# Designing a nanobody against a T9SS type A sorting domain

The target is a T9SS type A sorting domain-containing protein from the Bacteroidota/Chlorobiota group, and the sequence used may represent just one domain of it. The binding site spans several β-strands and their adjoining loops, with both hydrophobic and charged side chains.

Target sequence: MKTAPDITYVKRKSEPIIPQTTILWQNYPNPFNPKTSIRYSIRSNLDVSIKVYDLLGKEIATLVNEKKPAGAYTVEFDASKLSSGIYFYQLQAGDFIETKKMILMR

Starting nanobody (VHH): QVQLQESGGGLVQPGGSLRLSCAASGFTISDYILGWFRQAPGKEREFVAASLQESGFTNYADSVKGRFTISTDNAKNTVYLQMNSLNSGDTAVYYCAADEVSGSSRSGPVGLSYWGQGTQVTVSS

Backbone model:
């Protein structure tokens, strides 16, 4: 049984941890076979994408493409259908862009 | 200042061999991803070969496997592409490209950061 309409008084409760910066982490494991985890954080509510590209810069996968609240996240990449090689992954979060490399060794 | 300069292109008969060289300056090739790419007239650029010494990684496009070999000479800071059993489908401008193994880019298009100017290979029929 609840009677607490006091949502206005919850502003003093502990807040979720909100990252201070937008960060893209190096995938782990790296090199990987065939799965790896990509961790990232965003400091505000943003449109977020994570896309994978080959060595020529051709987009080959989209892992994330949605609006997300501020927070820390992990997405798994399954490269079972790709050849061994070097791939790029790029985080775009609002105006933030960062690209890192990952090594698939099947 | 990073530079890549290809050489060794030319005219060759079908079945012949050619070795391309890519001399690098401004970085040490043993620490970099190294690649060979090619573009035939009217076609998109395509991957040919890549290597990364630190991981022992090498990879080739299916169309050149068994015929082409990427190699390096760290003392000369040079990467090579040995091309054997050439056919008319190998006619293209060949590009050397490179990038750091680690680190990140916050601007620019996705792709390898450094490119040579290309060297023409022509396999005559």
């Amino acid at each position: 049984m609840k009677t607490a309409p006091d949502i206005t008084y919850v502003k003093r409760k502990s807040e979720p941890i909100i990252p201070q910066t937008t960060i893209l982490w190096q995938n782990y494991p790296n090199p990987f076979n065939p799965k790896t985890s990509i961790r990232y954080s965003i400091r505000s509510n943003l449109d977020v994408s994570i896309k994978v590209y080959d060595l020529l810069g051709k987009e080959i996968a989209t892992l994330v493409n949605e609006k997300k609240p501020a927070g820390a996240y992990t997405v798994e990449f399954d490269a079972s259908k790709l050849s061994s090689g070097i791939y790029f992954y790029q985080l775009q979060a609002g105006d933030f862009i960062e690209t890192k490399k990952m090594i698939l060794m099947r | 200042q990073v530079q890549l300069q290809e050489s060794g292109g030319g005219l060759v008969q079908p079945g012949g061999s050619l070795r391309l060289s890519c001399a690098a300056s401004g970085f040490t090739i043993s620490d970099y991803i190294l690649g060979w790419f090619r573009q035939a007239p009217g076609k998109e650029r395509e991957f040919v070969a890549a290597s990364l010494q630190e991981s022992g990684f090498t990879n080739y496009a299916d169309s050149v496997k068994g015929r082409f070999t990427i190699s390096t000479d760290n003392a000369k800071n040079t990467v090579y592409l040995q091309m054997n059993s050439l056919n008319s489908g190998d006619t293209a401008v060949y590009y050397c490209a490179a990038d750091e193994v680690s680190g990140s880019s916050r601007s620019g298009p996705v792709g390898l950061s450094y490119w040579g100017q290309g060297t023409q290979v022509t396999v005559s029929s």

Residues are numbered sequentially along each chain, without an antibody numbering scheme. All structures and binding effects described here are computed predictions, not experimental measurements.

At the outset, the nanobody's framework meets target Leu55 and Leu56, CDR1 and CDR2 surround target Ile86, and CDR3 runs along the strand from target Glu98 to Lys101. Each mutant is built on and compared with the best design so far, called the incumbent.

## Phe57Asp/Gly103Ser

Phe57Asp/Gly103Ser appears to impair predicted binding severely. In the incumbent, CDR2 Phe57 lies against target Ser84, Gly85 and Ile86, while CDR3 Gly103 only grazes target Thr99 to Lys101. The mutant cannot be placed reliably on the target. Putting a charge on a largely nonpolar patch is a plausible cause, though the serine may also contribute.

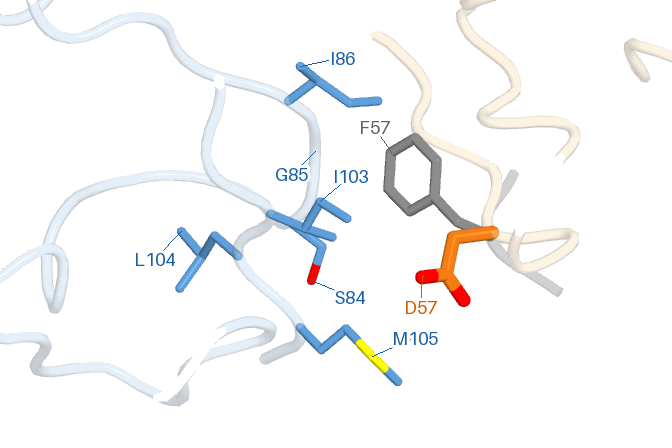
Phe57Asp near target Ser84, Gly85 and Ile86, with the old side chain gray, the new one orange and target residues blue. Dashes in these pictures mark polar contacts in a single prediction; some don't hold up in repeat predictions, and the text doesn't count them.

## Leu112Asn

Per the model, binding after Leu112Asn falls far below the incumbent's. CDR3 Leu112 rests on target Leu55 and Phe88, and with asparagine there, no dependable binding mode emerges. The two side chains are similar in size, which suggests that this hydrophobic spot cannot satisfy a polar amide.

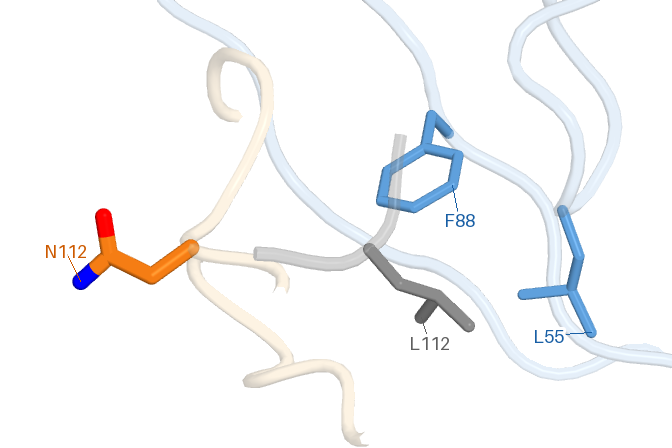
Leu112Asn, overlaid on the earlier design's pose, with target Leu55 and Phe88.

## Gly111Leu

Under Gly111Leu, predicted affinity holds steady. CDR3 Gly111 skims target Leu55 and Phe88, and the leucine merely brushes Phe88, so the added bulk seems to find little to grip. Binder Gly103 gains a backbone hydrogen bond to target Lys101 without evident benefit. The incumbent stays.

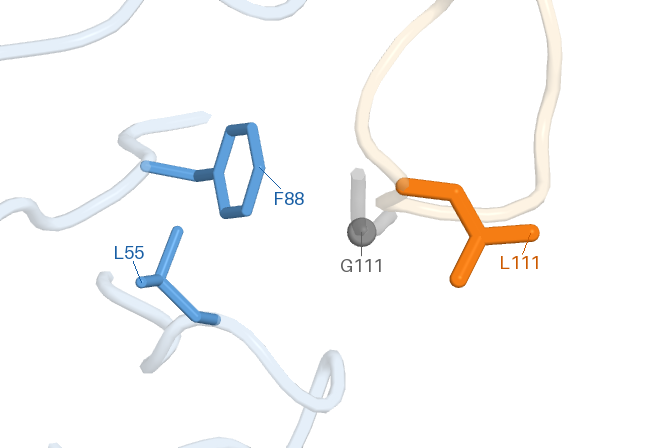
Gly111Leu beside target Leu55 and Phe88.

## Ser104Thr

Ser104Thr appears to have little effect on modelled binding. CDR3 Ser104 hydrogen-bonds to target Glu98 and sits against Glu98 and Lys100, whereas threonine makes only glancing contact with Glu98 and Thr99. Binder Arg106 loses its salt bridge to Glu98 and its contact with target Phe96, while binder Phe57 picks up target Ile103 and Met105. These shifts may offset each other, and the edit is not kept.

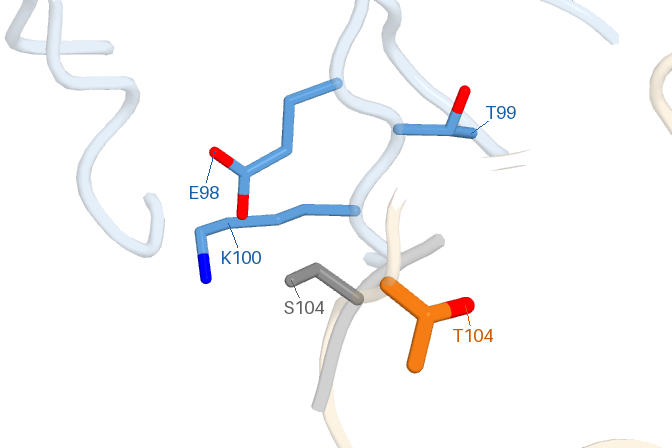
Ser104Thr alongside target Glu98, Thr99 and Lys100.

## Val101Met

The model has binding moving upward after Val101Met. Valine at this CDR3 position scarcely reaches target Lys101, but methionine lies along Lys101, Met102 and Ile103. Its longer, flexible side chain probably covers nonpolar surface that valine leaves open. This mutant becomes the incumbent.

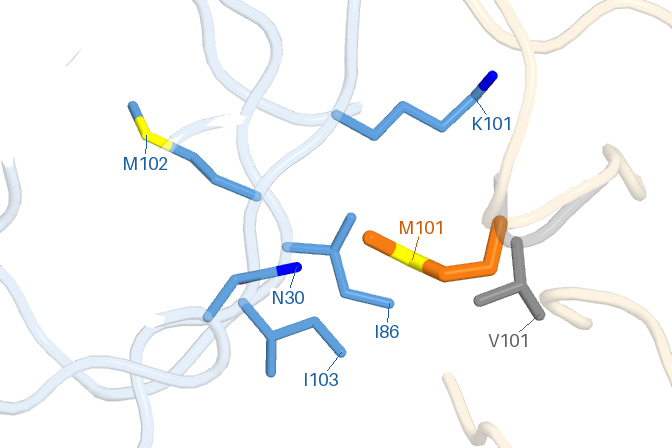
Val101Met with target Lys101, Met102 and Ile103.

## Ser55Gly/Leu112Gln

With Ser55Gly/Leu112Gln, expected affinity drops steeply. CDR2 Ser55 has only marginal contact with target Ile103 and Met105, while binder Leu112 sits firmly on target Leu55 and Phe88. The mutant's position on the target is uncertain. The edits are not separated, but the earlier asparagine result makes another amide at 112 the likelier cause.

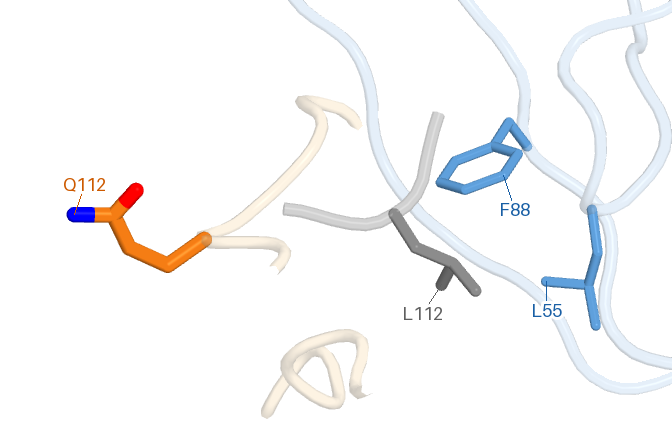
Leu112Gln, superimposed on the earlier design's pose, near target Leu55 and Phe88.

## Leu112Val

Leu112Val appears to weaken predicted binding greatly, and again no convincing complex forms. Valine is hydrophobic, but it is shorter than leucine and branches next to the backbone. Together with the amide results, this suggests that bridging target Leu55 and Phe88 takes leucine's reach and shape as well as its nonpolar character.

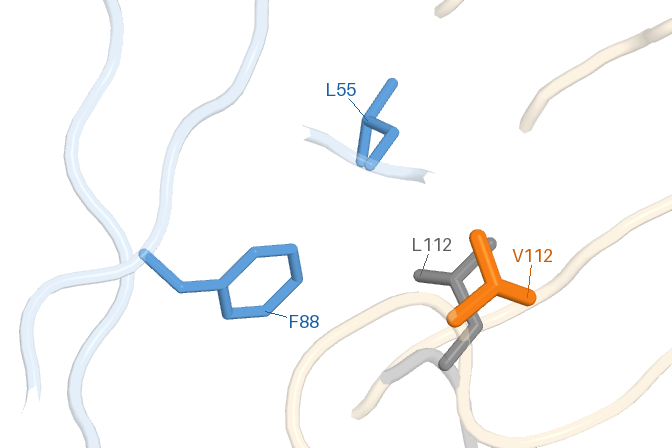
Leu112Val facing target Leu55 and Phe88.

## Leu52Val/Met101Val

After Leu52Val/Met101Val, modelled binding moves neither up nor down. In CDR2, Val52 keeps the leucine's contact with target Ile103. Binder Val101 gives up Met102 and Ile103 and only grazes Lys101, while binder Phe57 gains target Met105. Either the CDR2 changes compensate or methionine's advantage is modest; the pair cannot distinguish these. The incumbent retains Leu52 and Met101.

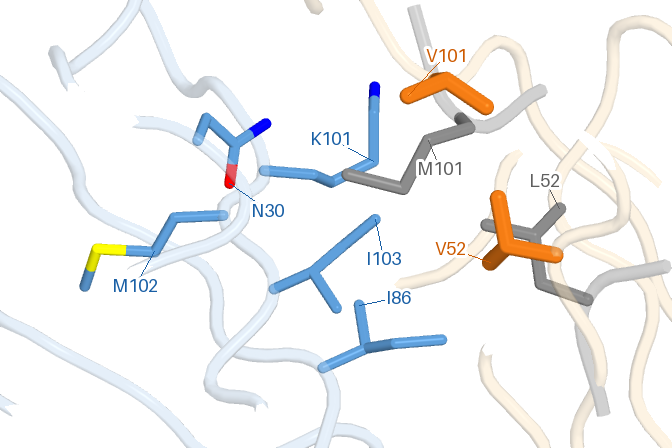
Leu52Val and Met101Val around target Ile86, Lys101, Met102 and Ile103.

## Ser55Tyr/Gly56Asn

Under Ser55Tyr/Gly56Asn, computed affinity goes up. Where CDR2 Ser55 brushes target Ile103 and Met105, tyrosine settles against Pro31 and Ile103, and binder Phe57 extends to Met105. Binder position 56 has no persistent target contact as either glycine or asparagine. An aromatic ring suits proline and isoleucine surfaces, making the tyrosine the likelier contributor, although the asparagine could affect loop shape. Both edits pass into the new incumbent.

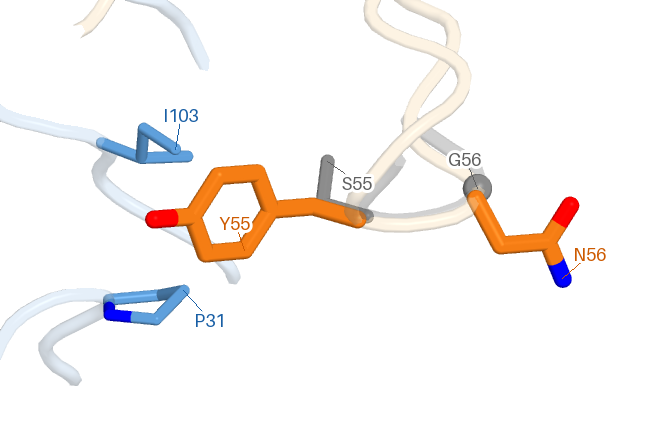
Ser55Tyr and Gly56Asn, shown with target Pro31 and Ile103.

## Leu52Lys/Asp99Ser

Leu52Lys/Asp99Ser appears to be very damaging to predicted binding. Binder Leu52 touches both target Ile86 and Ile103 in the incumbent, but lysine keeps only Ile103 and brings a charge to a hydrophobic patch. In CDR3, Ser99 still contacts target Lys101 but cannot form the aspartate's salt bridge. Binder Arg106 also stops packing against target Glu98. Either edit, or both, could account for the loss.

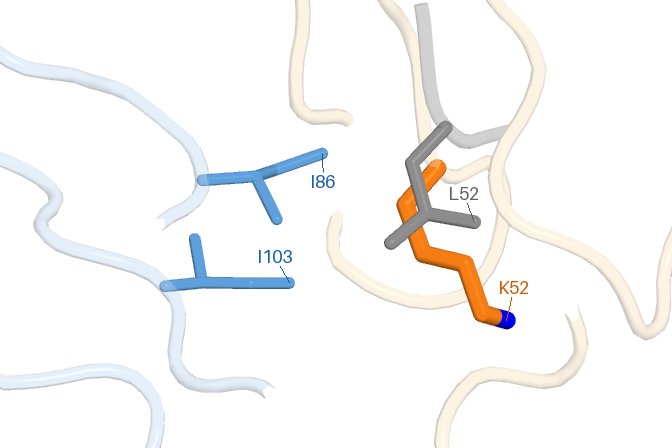
Leu52Lys next to target Ile86 and Ile103.

## Asn59Ser/Val110Pro

By the model's estimate, Asn59Ser/Val110Pro leaves binding level with the incumbent's. CDR2 Asn59 hydrogen-bonds to the backbone of target Ser84, while serine only skims Ser84 and Gly85. In CDR3, Pro110 preserves valine's contacts with target Tyr53, Phe88, Gln90 and Thr99, giving up Gly57. The hydrogen bond therefore looks dispensable here, and another compact nonpolar residue seems to serve at 110. Neither edit is carried forward.

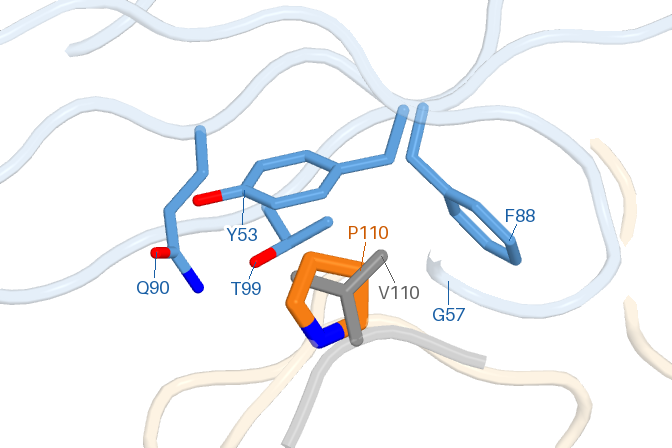
Val110Pro among target Tyr53, Gly57, Phe88, Gln90 and Thr99.

## Ala50Tyr/Ser105Asp

Under Ala50Tyr/Ser105Asp, predicted affinity goes down sharply. CDR2 Ala50 hardly meets target Leu55, whereas tyrosine presses on Leu55 and Ile86 and hydrogen-bonds to the Ile86 backbone. In CDR3, Asp105 touches target Thr99 but lacks serine's backbone-to-backbone hydrogen bond with it, and it places a negative charge near target Glu98.

Binder Gly108 gains a backbone hydrogen bond to Thr99, but binder Glu100 loses its own to target Lys101, and binder Phe57 leaves Ile86 and Ile103. Repulsion from the aspartate, crowding by the tyrosine, or both may outweigh the new contacts.

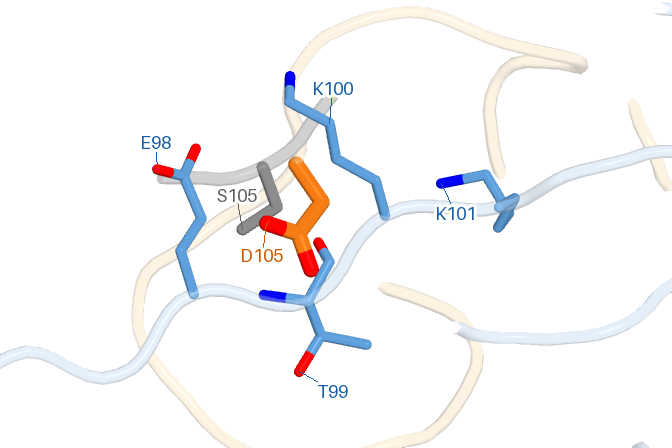
Ser105Asp with target Glu98 to Lys101, the old binder laid onto the new pose.

## Met101Val/Ser105Leu

Met101Val/Ser105Leu appears to reduce modelled binding. Binder Val101 again loses target Met102 and Ile103, and Leu105 trades the backbone pairing with Thr99 for faint contact with target Ile97 to Thr99. Binder Arg106 no longer packs against Glu98, nor binder Leu112 against Phe88, although binder Trp115 gains target Leu56. CDR3 seems less well seated, but the cost cannot be divided between the edits.

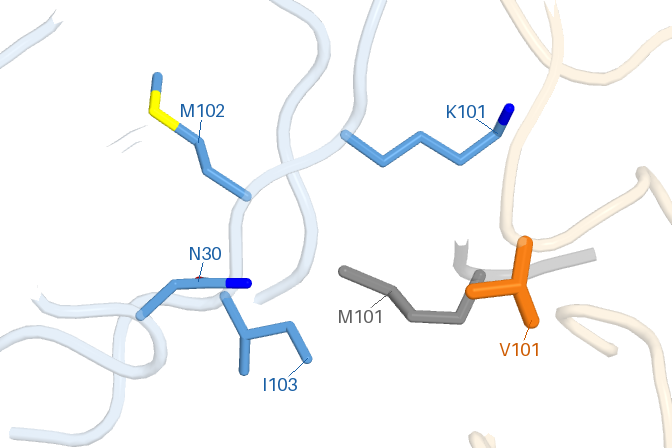
Met101Val beside target Lys101, Met102 and Ile103.

## Val110Tyr/Gly111Trp

Per the model, binding after Val110Tyr/Gly111Trp moves steeply downward. Binder Tyr110 makes no lasting target contact, and Trp111, replacing a glycine that grazes Phe88, takes over much of valine's site on target Tyr53, Gly57, Phe88 and Thr99. Framework Arg45 loses target Leu56, and binder Ser104 loses its packing on Glu98 and its hydrogen bond to target Lys100. Two adjacent large rings probably force the loop to rearrange.

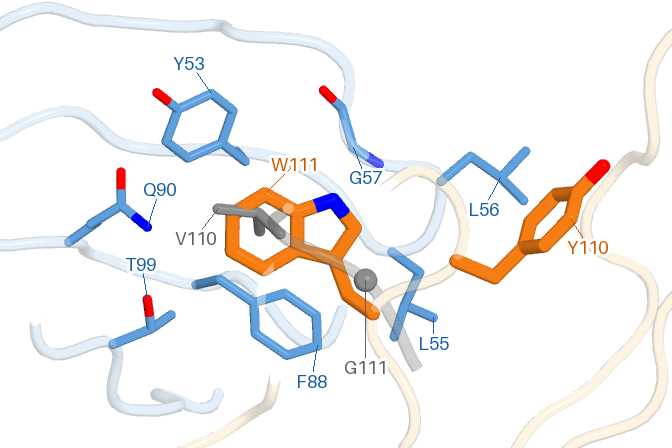
Val110Tyr and Gly111Trp near target Tyr53, Gly57, Phe88 and Thr99.

## Ser105His/Arg106Tyr

With Ser105His/Arg106Tyr, expected affinity is essentially unchanged. Binder His105 maintains the backbone pairing with target Thr99, so serine itself does not seem necessary. Binder Tyr106 still lies against target Glu98, with a hydrogen bond in place of arginine's salt bridge. A neutral donor apparently suffices in this combination, and the incumbent stands.

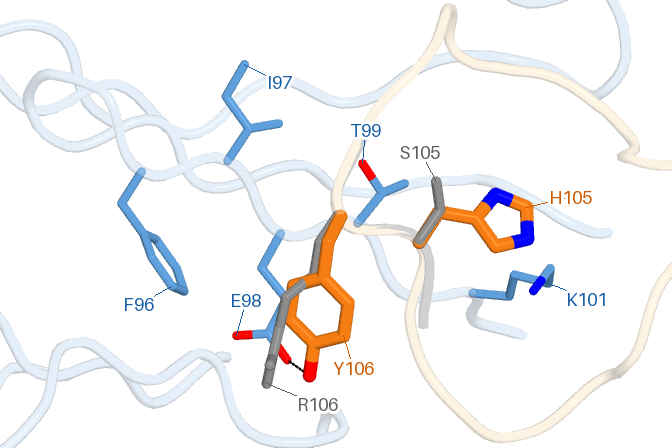
Ser105His and Arg106Tyr along target Phe96 to Thr99.

## Arg106Val

Arg106Val appears to impair predicted binding. Binder Arg106 both packs against target Glu98 and forms a salt bridge with it, while valine only brushes target Ile97. Since the Tyr106 mutant and Ser104Thr both lose that salt bridge at little cost, the likely problem is losing contact with Glu98 altogether.

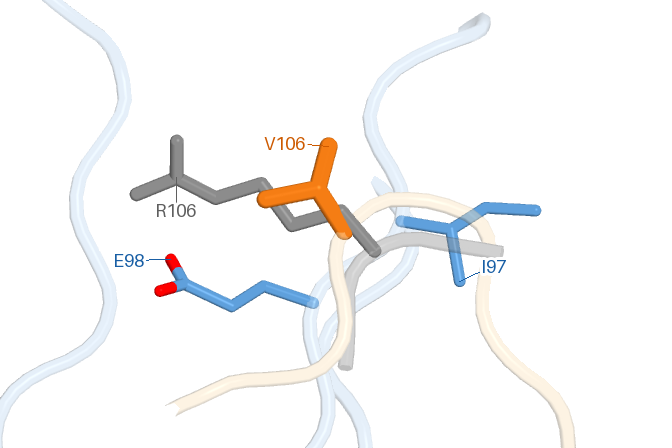
Arg106Val with target Ile97 and Glu98.

## What the target wants from a binder

The best design carries Ser55Tyr/Gly56Asn/Val101Met. Its interface is modelled with confidence, and its predicted binding is far better than that of the start.

Final nanobody: QVQLQESGGGLVQPGGSLRLSCAASGFTISDYILGWFRQAPGKEREFVAASLQEYNFTNYADSVKGRFTISTDNAKNTVYLQMNSLNSGDTAVYYCAADEMSGSSRSGPVGLSYWGQGTQVTVSS

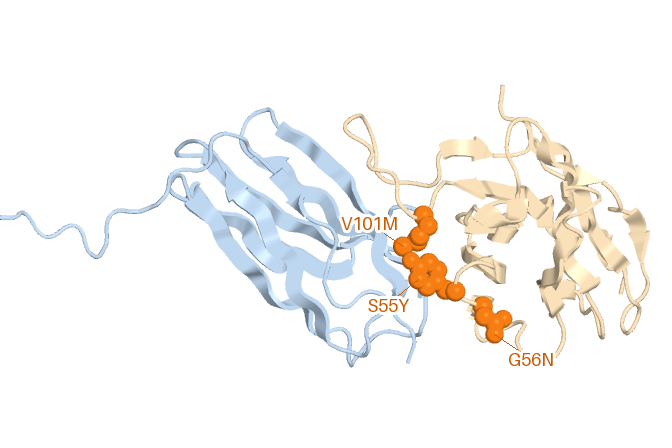
The final complex, with the target pale blue, the binder pale orange and side chains that differ from the start as orange spheres.

The predictions favor a hydrophobic anchor on target Leu55 and Phe88. Binder Leu112 is the clearest requirement, as every replacement tried fares much worse. Framework Phe37, Arg45 and Phe47 cover target Leu55 and Leu56, though they are untested. Nearby, binder position 110 suits a compact nonpolar residue such as valine or proline.

They also favor broad nonpolar coverage around target Ile86 and Ile103, with leucine or valine at binder 52 and aromatic rings at 55 and 57. Both gains come from extending this patch, with Tyr55, introduced alongside Asn56, reaching target Pro31, and Met101 lying along target Lys101 to Ile103.

Along the target's charged strand, the favored designs keep binder Asp99 paired with Lys101, the backbone hydrogen bonds from binder 100 to Lys101 and from binder 105 to Thr99, and a long hydrogen-bond donor at binder 106 facing Glu98.

The predictions argue against polar or shorter residues at binder 112 and against valine at 106. On the less certain evidence of paired edits, they also disfavor charges at binder 52 and 57, an acid at 105, and large rings at both 110 and 111.